User: The target is an archaeal DUF86 domain-containing protein.

Target sequence: MDGNRITRYRQKISVIEKRRENIKIWIDEEDEKSVLAVYKSYQELIESFTDIFAMIVKDMNELVEDDYTNIEKLRERGILSEEQEGLMKEANGLRNRLVHEYNGLERETAVNSIRRINSKLDKVLEKVKKWIKNRSKG

Starting minibinder: SRVAKVIADFIQIVAEAYRLTPEEAEELRREFLAKHGPRFLRLPKLTPKDIDAVFSAIMKHGAALAARLRRRRAR

Predicted structure:
Amino acid sequence: MDGNRITRYRQKISVIEKRRENIKIWIDEEDEKSVLAVYKSYQELIESFTDIFAMIVKDMNELVEDDYTNIEKLRERGILSEEQEGLMKEANGLRNRLVHEYNGLERETAVNSIRRINSKLDKVLEKVKKWIKNRSKG
Amino acid sequence: SRVAKVIADFIQIVAEAYRLTPEEAEELRREFLAKHGPRFLRLPKLTPKDIDAVFSAIMKHGAALAARLRRRRAR
Repeated sequence: MDGNRITRYRQKISVIEKRRENIKIWIDEEDEKSVLAVYKSYQELIESFTDIFAMIVKDMNELVEDDYTNIEKLRERGILSEEQEGLMKEANGLRNRLVHEYNGLERETAVNSIRRINSKLDKVLEKVKKWIKNRSKG
Repeated sequence: SRVAKVIADFIQIVAEAYRLTPEEAEELRREFLAKHGPRFLRLPKLTPKDIDAVFSAIMKHGAALAARLRRRRAR
């Protein structure tokens, strides 16, 4: 894997780390600005993960497809556990539901789900970092 | 009710994750409620722990339903 590709992965990881921290800072604030900032941070957080997953699928010489299918491929290749596959599908589904104008989630449900998902993402991020490190040796 | 809305929202999230049709999503809802409905629908509010339990259970039922549907199509 060349240096430009590694830099692209690291840029996405940096977004993930920043957005996870922003969510921790604001998740317990009840004002509308903080809730919207959490929603935006969460959307960018999950997008960065799904972008990384698509990059991994391409770097494994497999067809890049939709986000849910790419998550499944990572589990099939042993990069994600079955539990982590479920977590990432849940996370992606929540992101898609948050942007739905007419059927948006109730605030309490969304905030609680974001808090729970955010607390579990560091183990997924560790799996991603490990995979990238192993590929950079070759 | 508020609990029913949470369940409905989570059914939609899980149905999307497993690419279920509206009819299959209704099957998921029925299976979840048959097993867990008495526990959750009587509550005036779900605690954070209850919300986790609901979502985990719906995910588990969704995965099982998706697996059954794949076996039918593989024939």

Expert: All structures and binding effects here are computed rather than measured, so they may be mistaken.

User: The first step is K5Q/R19L. Does this variant hold the target more tightly?

Expert: Seemingly not; its predicted grip loosens. The binder's loop residue R19 hydrogen-bonds to target T69 and forms a salt bridge with E72, neither of which leucine's side chain can do. K5, in helix 1, sits near the target's like-charged R97. The variant has no reliable placement, and the two swaps cannot be judged separately. The starting design remains the incumbent, the best so far.

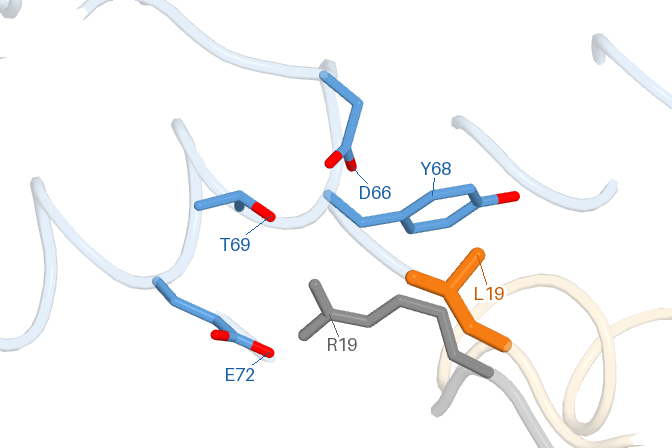
R19L near target D66, Y68, T69 and E72, with the old side chain gray, the new one orange and target residues blue. The close-ups each come from a single predicted structure, whose polar contacts are dashed; the discussion ignores those that don't recur across predictions.

User: Does D52S lose or gain affinity relative to the incumbent?

Expert: It is predicted to lose affinity. D52, in helix 3, lies against target R116 and forms a salt bridge with it. Serine lacks the charge, which may explain the loss, though the variant's position on the target is uncertain.

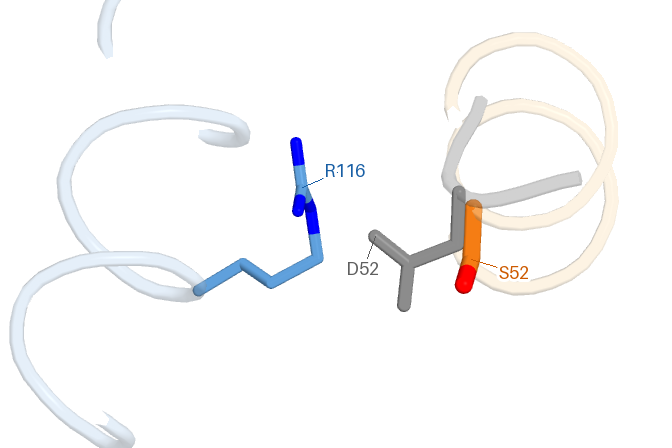
D52S overlaid on the incumbent's pose, beside target R116.

User: Does E16T strengthen or weaken the complex?

Expert: It weakens the modelled complex. From helix 1, E16 rests on target Y68 and hydrogen-bonds to both Y68 and N96. Threonine is probably too short to span them, although no dependable structure emerges to show this.

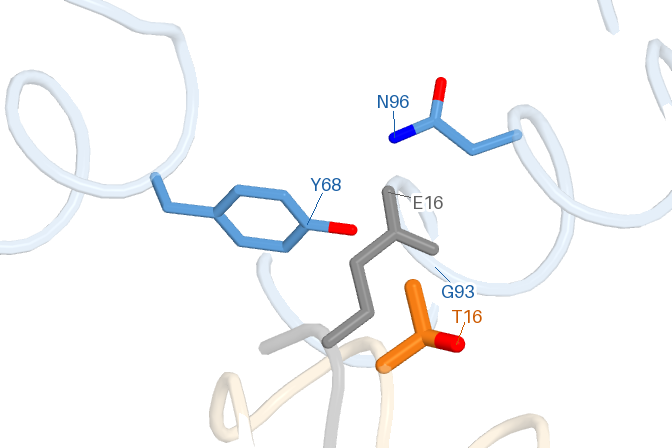
E16T with target Y68, G93 and N96.

User: Should F55E/A63R bind worse than the incumbent, or better?

Expert: It is expected to bind far better, and becomes the incumbent. Both swaps are in helix 3. F55 leans on target E90; E55 keeps that contact despite the like charge, and adds a hydrogen bond to target S113 and a salt bridge with R116. A63 has no steady partner, whereas R63 pairs with target E82. Elsewhere, binder D52 gains a hydrogen bond to target N112, and binder M59 meets target E90. The new charge pairs plausibly help, but neither swap can take the credit alone.

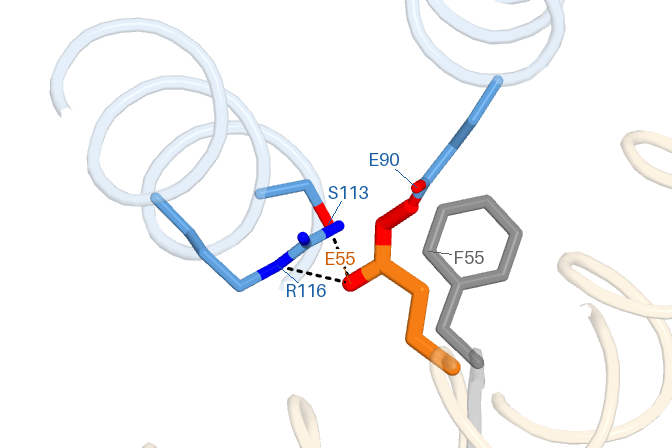
F55E with target E90, S113 and R116.

User: Does I51A/D52I leave the target bound more firmly?

Expert: No, much less firmly, by prediction. In helix 3, I51 rests against target N112, while D52 hydrogen-bonds to that residue and pairs with target R116. Alanine shortens one side chain and isoleucine makes the other nonpolar. Either could hurt, and the variant finds no convincing fit.

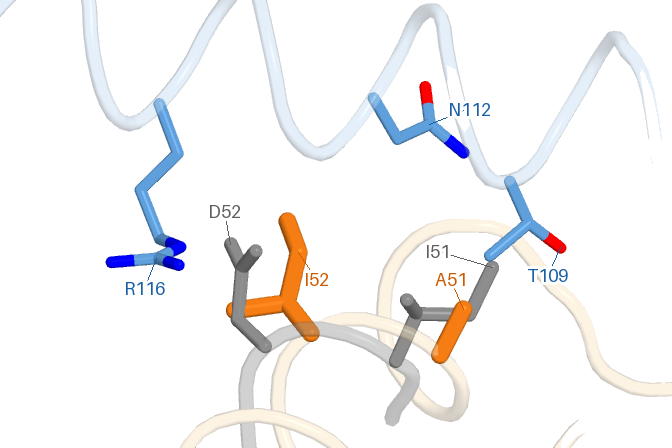
I51A/D52I with target T109, N112 and R116.

User: Is binding increased, decreased or unchanged by D52W?

Expert: Predicted binding is sharply decreased. Tryptophan puts a bulky ring in place of the carboxylate that engages target N112 and R116. Its own contacts are uncertain, but since small serine also does poorly here, losing the acid is a likelier common cause than size.

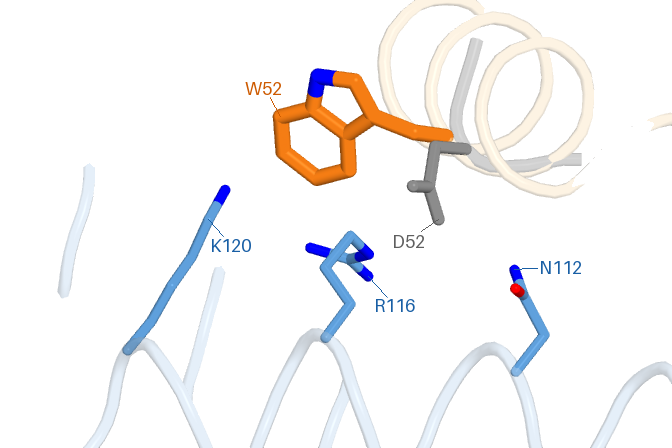
D52W overlaid on the incumbent's pose, with target N112, R116 and K120.

User: Does the R19Q variant hold on more tightly?

Expert: Seemingly not; its modelled grip loosens greatly. In the incumbent, R19 forms a salt bridge with target D66 and a hydrogen bond to T69. Glutamine makes neither and simply lies against target Y68. This acidic patch appears to suit a long, positive side chain.

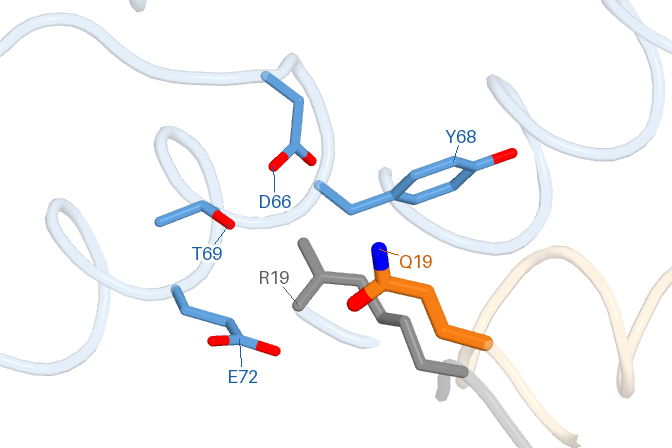
R19Q with target D66, Y68, T69 and E72.

User: On the present incumbent, does E16T lose or gain affinity?

Expert: It loses a great deal of predicted affinity. E16 still hydrogen-bonds to target Y68 and N96, and the threonine variant again cannot be placed with confidence. The changes in helix 3 apparently do not make this glutamate dispensable.

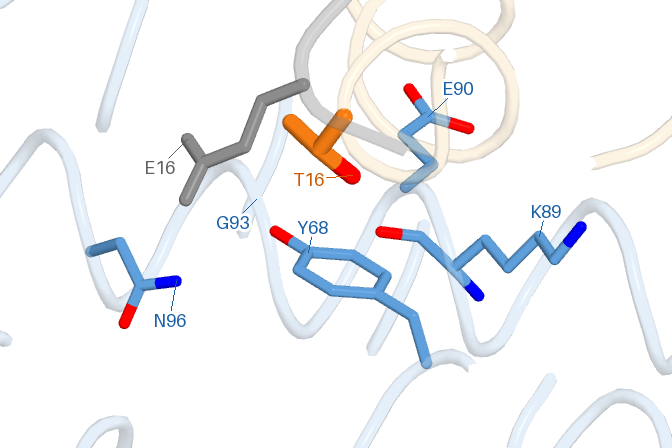
E16T overlaid on the incumbent's pose, with target Y68, K89, E90, G93 and N96.

User: Does R2Y strengthen or weaken the complex?

Expert: It is predicted to weaken it. R2, at the start of helix 1, forms salt bridges with target E106 and E108. Tyrosine only rests against E106, suggesting that a neutral ring is a poor substitute for a positive charge beside these acids.

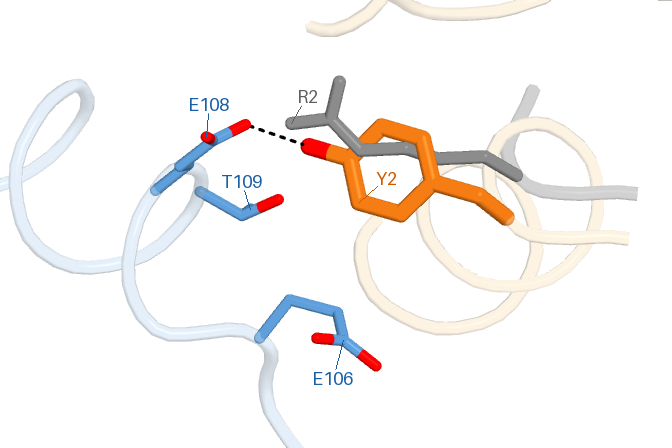
R2Y with target E106, E108 and T109.

User: Should P48R bind worse than the incumbent, or better?

Expert: Far worse, according to the prediction. P48, in helix 3, only grazes target N112, and the arginine variant has no trustworthy bound arrangement. The contacts do not explain so large a loss.

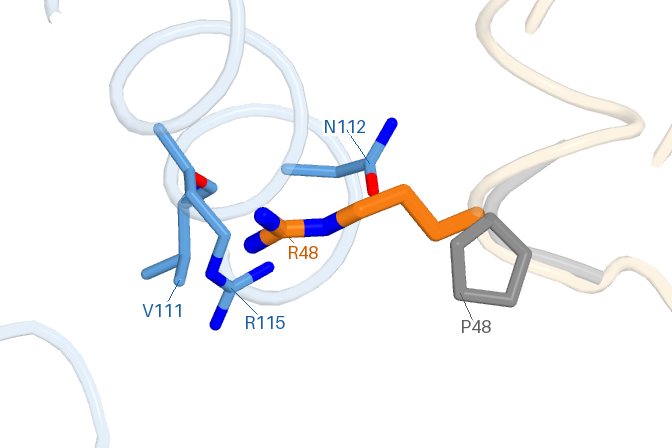
P48R overlaid on the incumbent's pose, with target V111, N112 and R115.

User: Does I51M leave the target bound more firmly?

Expert: Yes, more firmly in the model, and it becomes the incumbent. Isoleucine contacts target N112, while methionine reaches both N112 and E108, so its longer, flexible chain may fit this surface better. Other contacts shift too. Binder D9 trades its salt bridge with target R97 for a hydrogen bond to the backbone of target E106, and binder E16 and R19 settle against target G93 and Y68, respectively. Binder R2 loses its bridge to E106, and binder K5 is no longer close to R97.

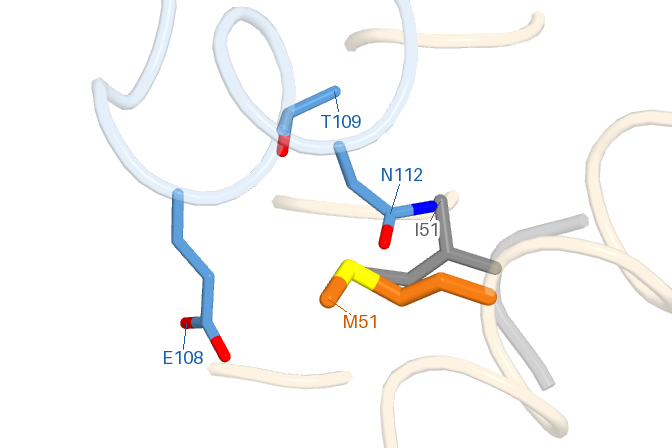
I51M with target E108, T109 and N112.

User: With M51 in place, classify the effect of P48R as increased, decreased or unchanged binding.

Expert: Computed binding is increased, so this is the new incumbent. Where proline only brushes target N112, arginine forms a salt bridge with target D28 and lies along R115 despite their shared charge. Binder I13 also gains contact with target L105, and binder E55 with target S113. The two P48R steps differ only by I51M, so methionine may permit a seating in which arginine reaches D28. A swap's value can depend on its neighbours.

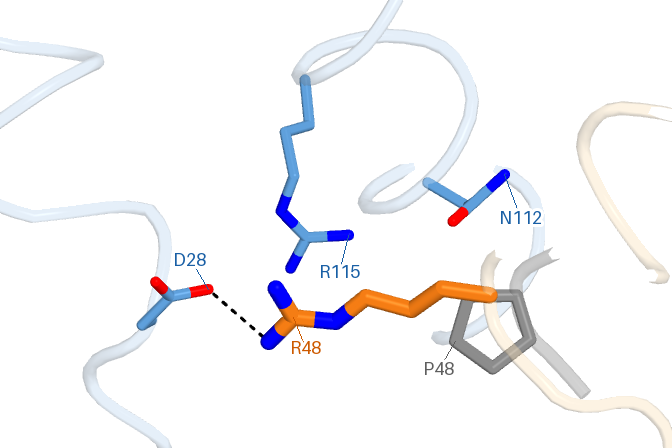
P48R with target D28, N112 and R115.

User: Does the F10Q/M51Y variant hold the target more tightly?

Expert: Seemingly not; its predicted grip is much looser. F10, in helix 1, sits against target T109, whereas glutamine only skims T109 and S113. Y51 keeps methionine's partners and adds a hydrogen bond to target E108. Meanwhile, binder I13 and E16 lose contact with target L105 and R97, respectively, and binder D52 loses its hydrogen bond to target N112. One new bond seems not to repay these losses, though either swap could cause them.

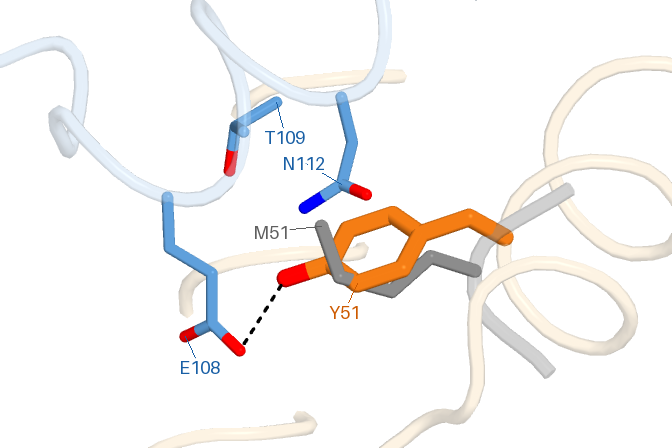
M51Y with target E108, T109 and N112.

User: Does V6H/E55T lose or gain affinity?

Expert: It is predicted to lose heavily. V6, in helix 1, hardly meets target E108 and T109, while histidine presses on the first and hydrogen-bonds to the second. T55 still touches target R116, but gives up glutamate's salt bridge there, its hydrogen bond to S113 and its contact with E90. That lost network is a plausible cause, but this step does not isolate it.

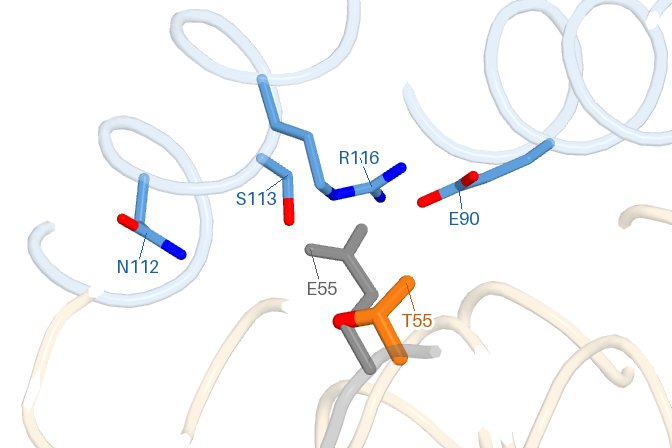
E55T with target E90, N112, S113 and R116.

User: Does E16L/Y18R strengthen or weaken the complex?

Expert: It greatly weakens the modelled complex. E16 hydrogen-bonds to target Y68 and N96 and nestles against G93, N96 and R97; leucine retains only the R97 contact. Nearby in helix 1, Y18 rests on target K89, where arginine instead brings two positive charges together. Binder D9 regains its bridge to R97 but loses a hydrogen bond to target T109, and binder I13 leaves target L105. Both swaps look unfavorable, in unknown proportions.

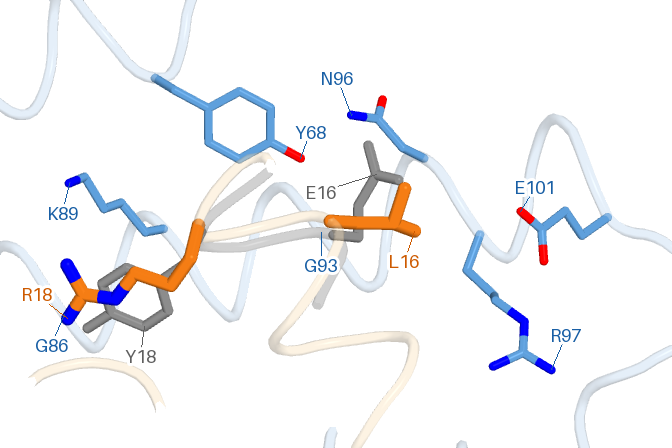
E16L/Y18R with target residues including Y68, K89, G93, N96 and R97.

User: Should Q12W/M59N bind worse than the incumbent, or better?

Expert: It is expected to bind far worse. In helix 1, Q12 lies against target R97, and tryptophan keeps that contact while adding target N103. In helix 3, M59 covers target G86 and E90, whereas asparagine hydrogen-bonds to E90 and leaves G86. Lost nonpolar cover or tryptophan's bulk may matter, but the contacts do not clearly account for the drop.

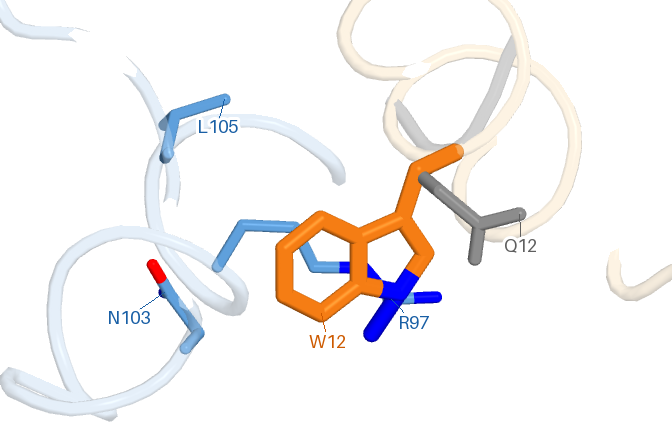
Q12W with target R97, N103 and L105.

User: Does M51G/A64Q leave the target bound more firmly?

Expert: No, far less firmly in the prediction, and no reliable placement emerges. Glycine removes the side chain that meets target E108 and N112, and may also loosen helix 3. A64, farther along that helix, has no steady target contact. M51G is therefore the likelier cause, though that is an inference.

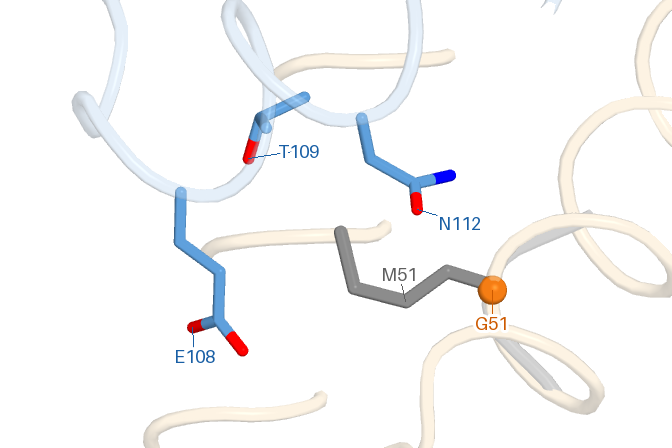
M51G overlaid on the incumbent's pose, with target E108, T109 and N112.

User: Which design comes out best overall?

Expert: The incumbent carrying P48R/I51M/F55E/A63R. It is predicted to bind far better than the start, and its interface is modelled with confidence.

Final sequence: SRVAKVIADFIQIVAEAYRLTPEEAEELRREFLAKHGPRFLRLPKLTRKDMDAVESAIMKHGRALAARLRRRRAR

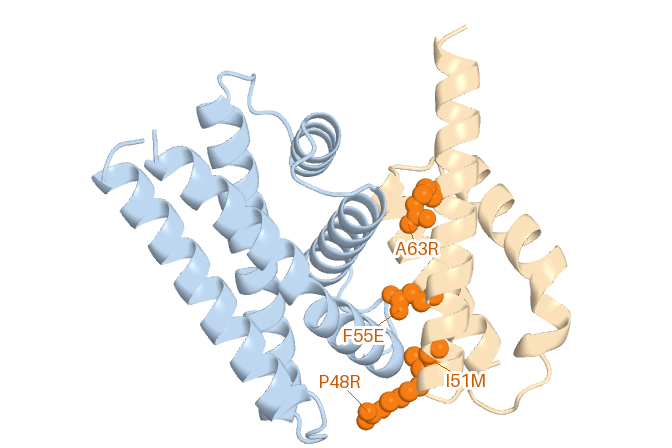
The whole final complex, with the target pale blue, the binder pale orange and the side chains of P48R/I51M/F55E/A63R as orange spheres.

User: What does this target want from a binder?

Expert: The predictions favor two helices presenting well-placed charges alongside nonpolar contacts. In helix 1 and the following loop, they favor glutamate at 16 for hydrogen bonds to target Y68 and N96, and arginines at 2 and 19 for target E108 and D66. Binder F10, I13 and Y18 supply packing, though their separate contributions are untested.

In helix 3, they favor methionine at 51 against target E108 and N112, and acids at 52 and 55 facing target N112, S113 and R116, with binder M59 covering target G86 and E90. Arginine at 48 pairs with target D28, but helps only in the background containing M51. E55 and R63 arrive together, and of the two only E55 shows steady contacts in the final model.

The predictions argue against replacing the charged side chains at 2, 16, 19 and 52. Paired swaps also suggest avoiding very small residues at 51, a positive charge beside target K89, and new hydrogen bonds gained at the cost of existing packing or salt bridges.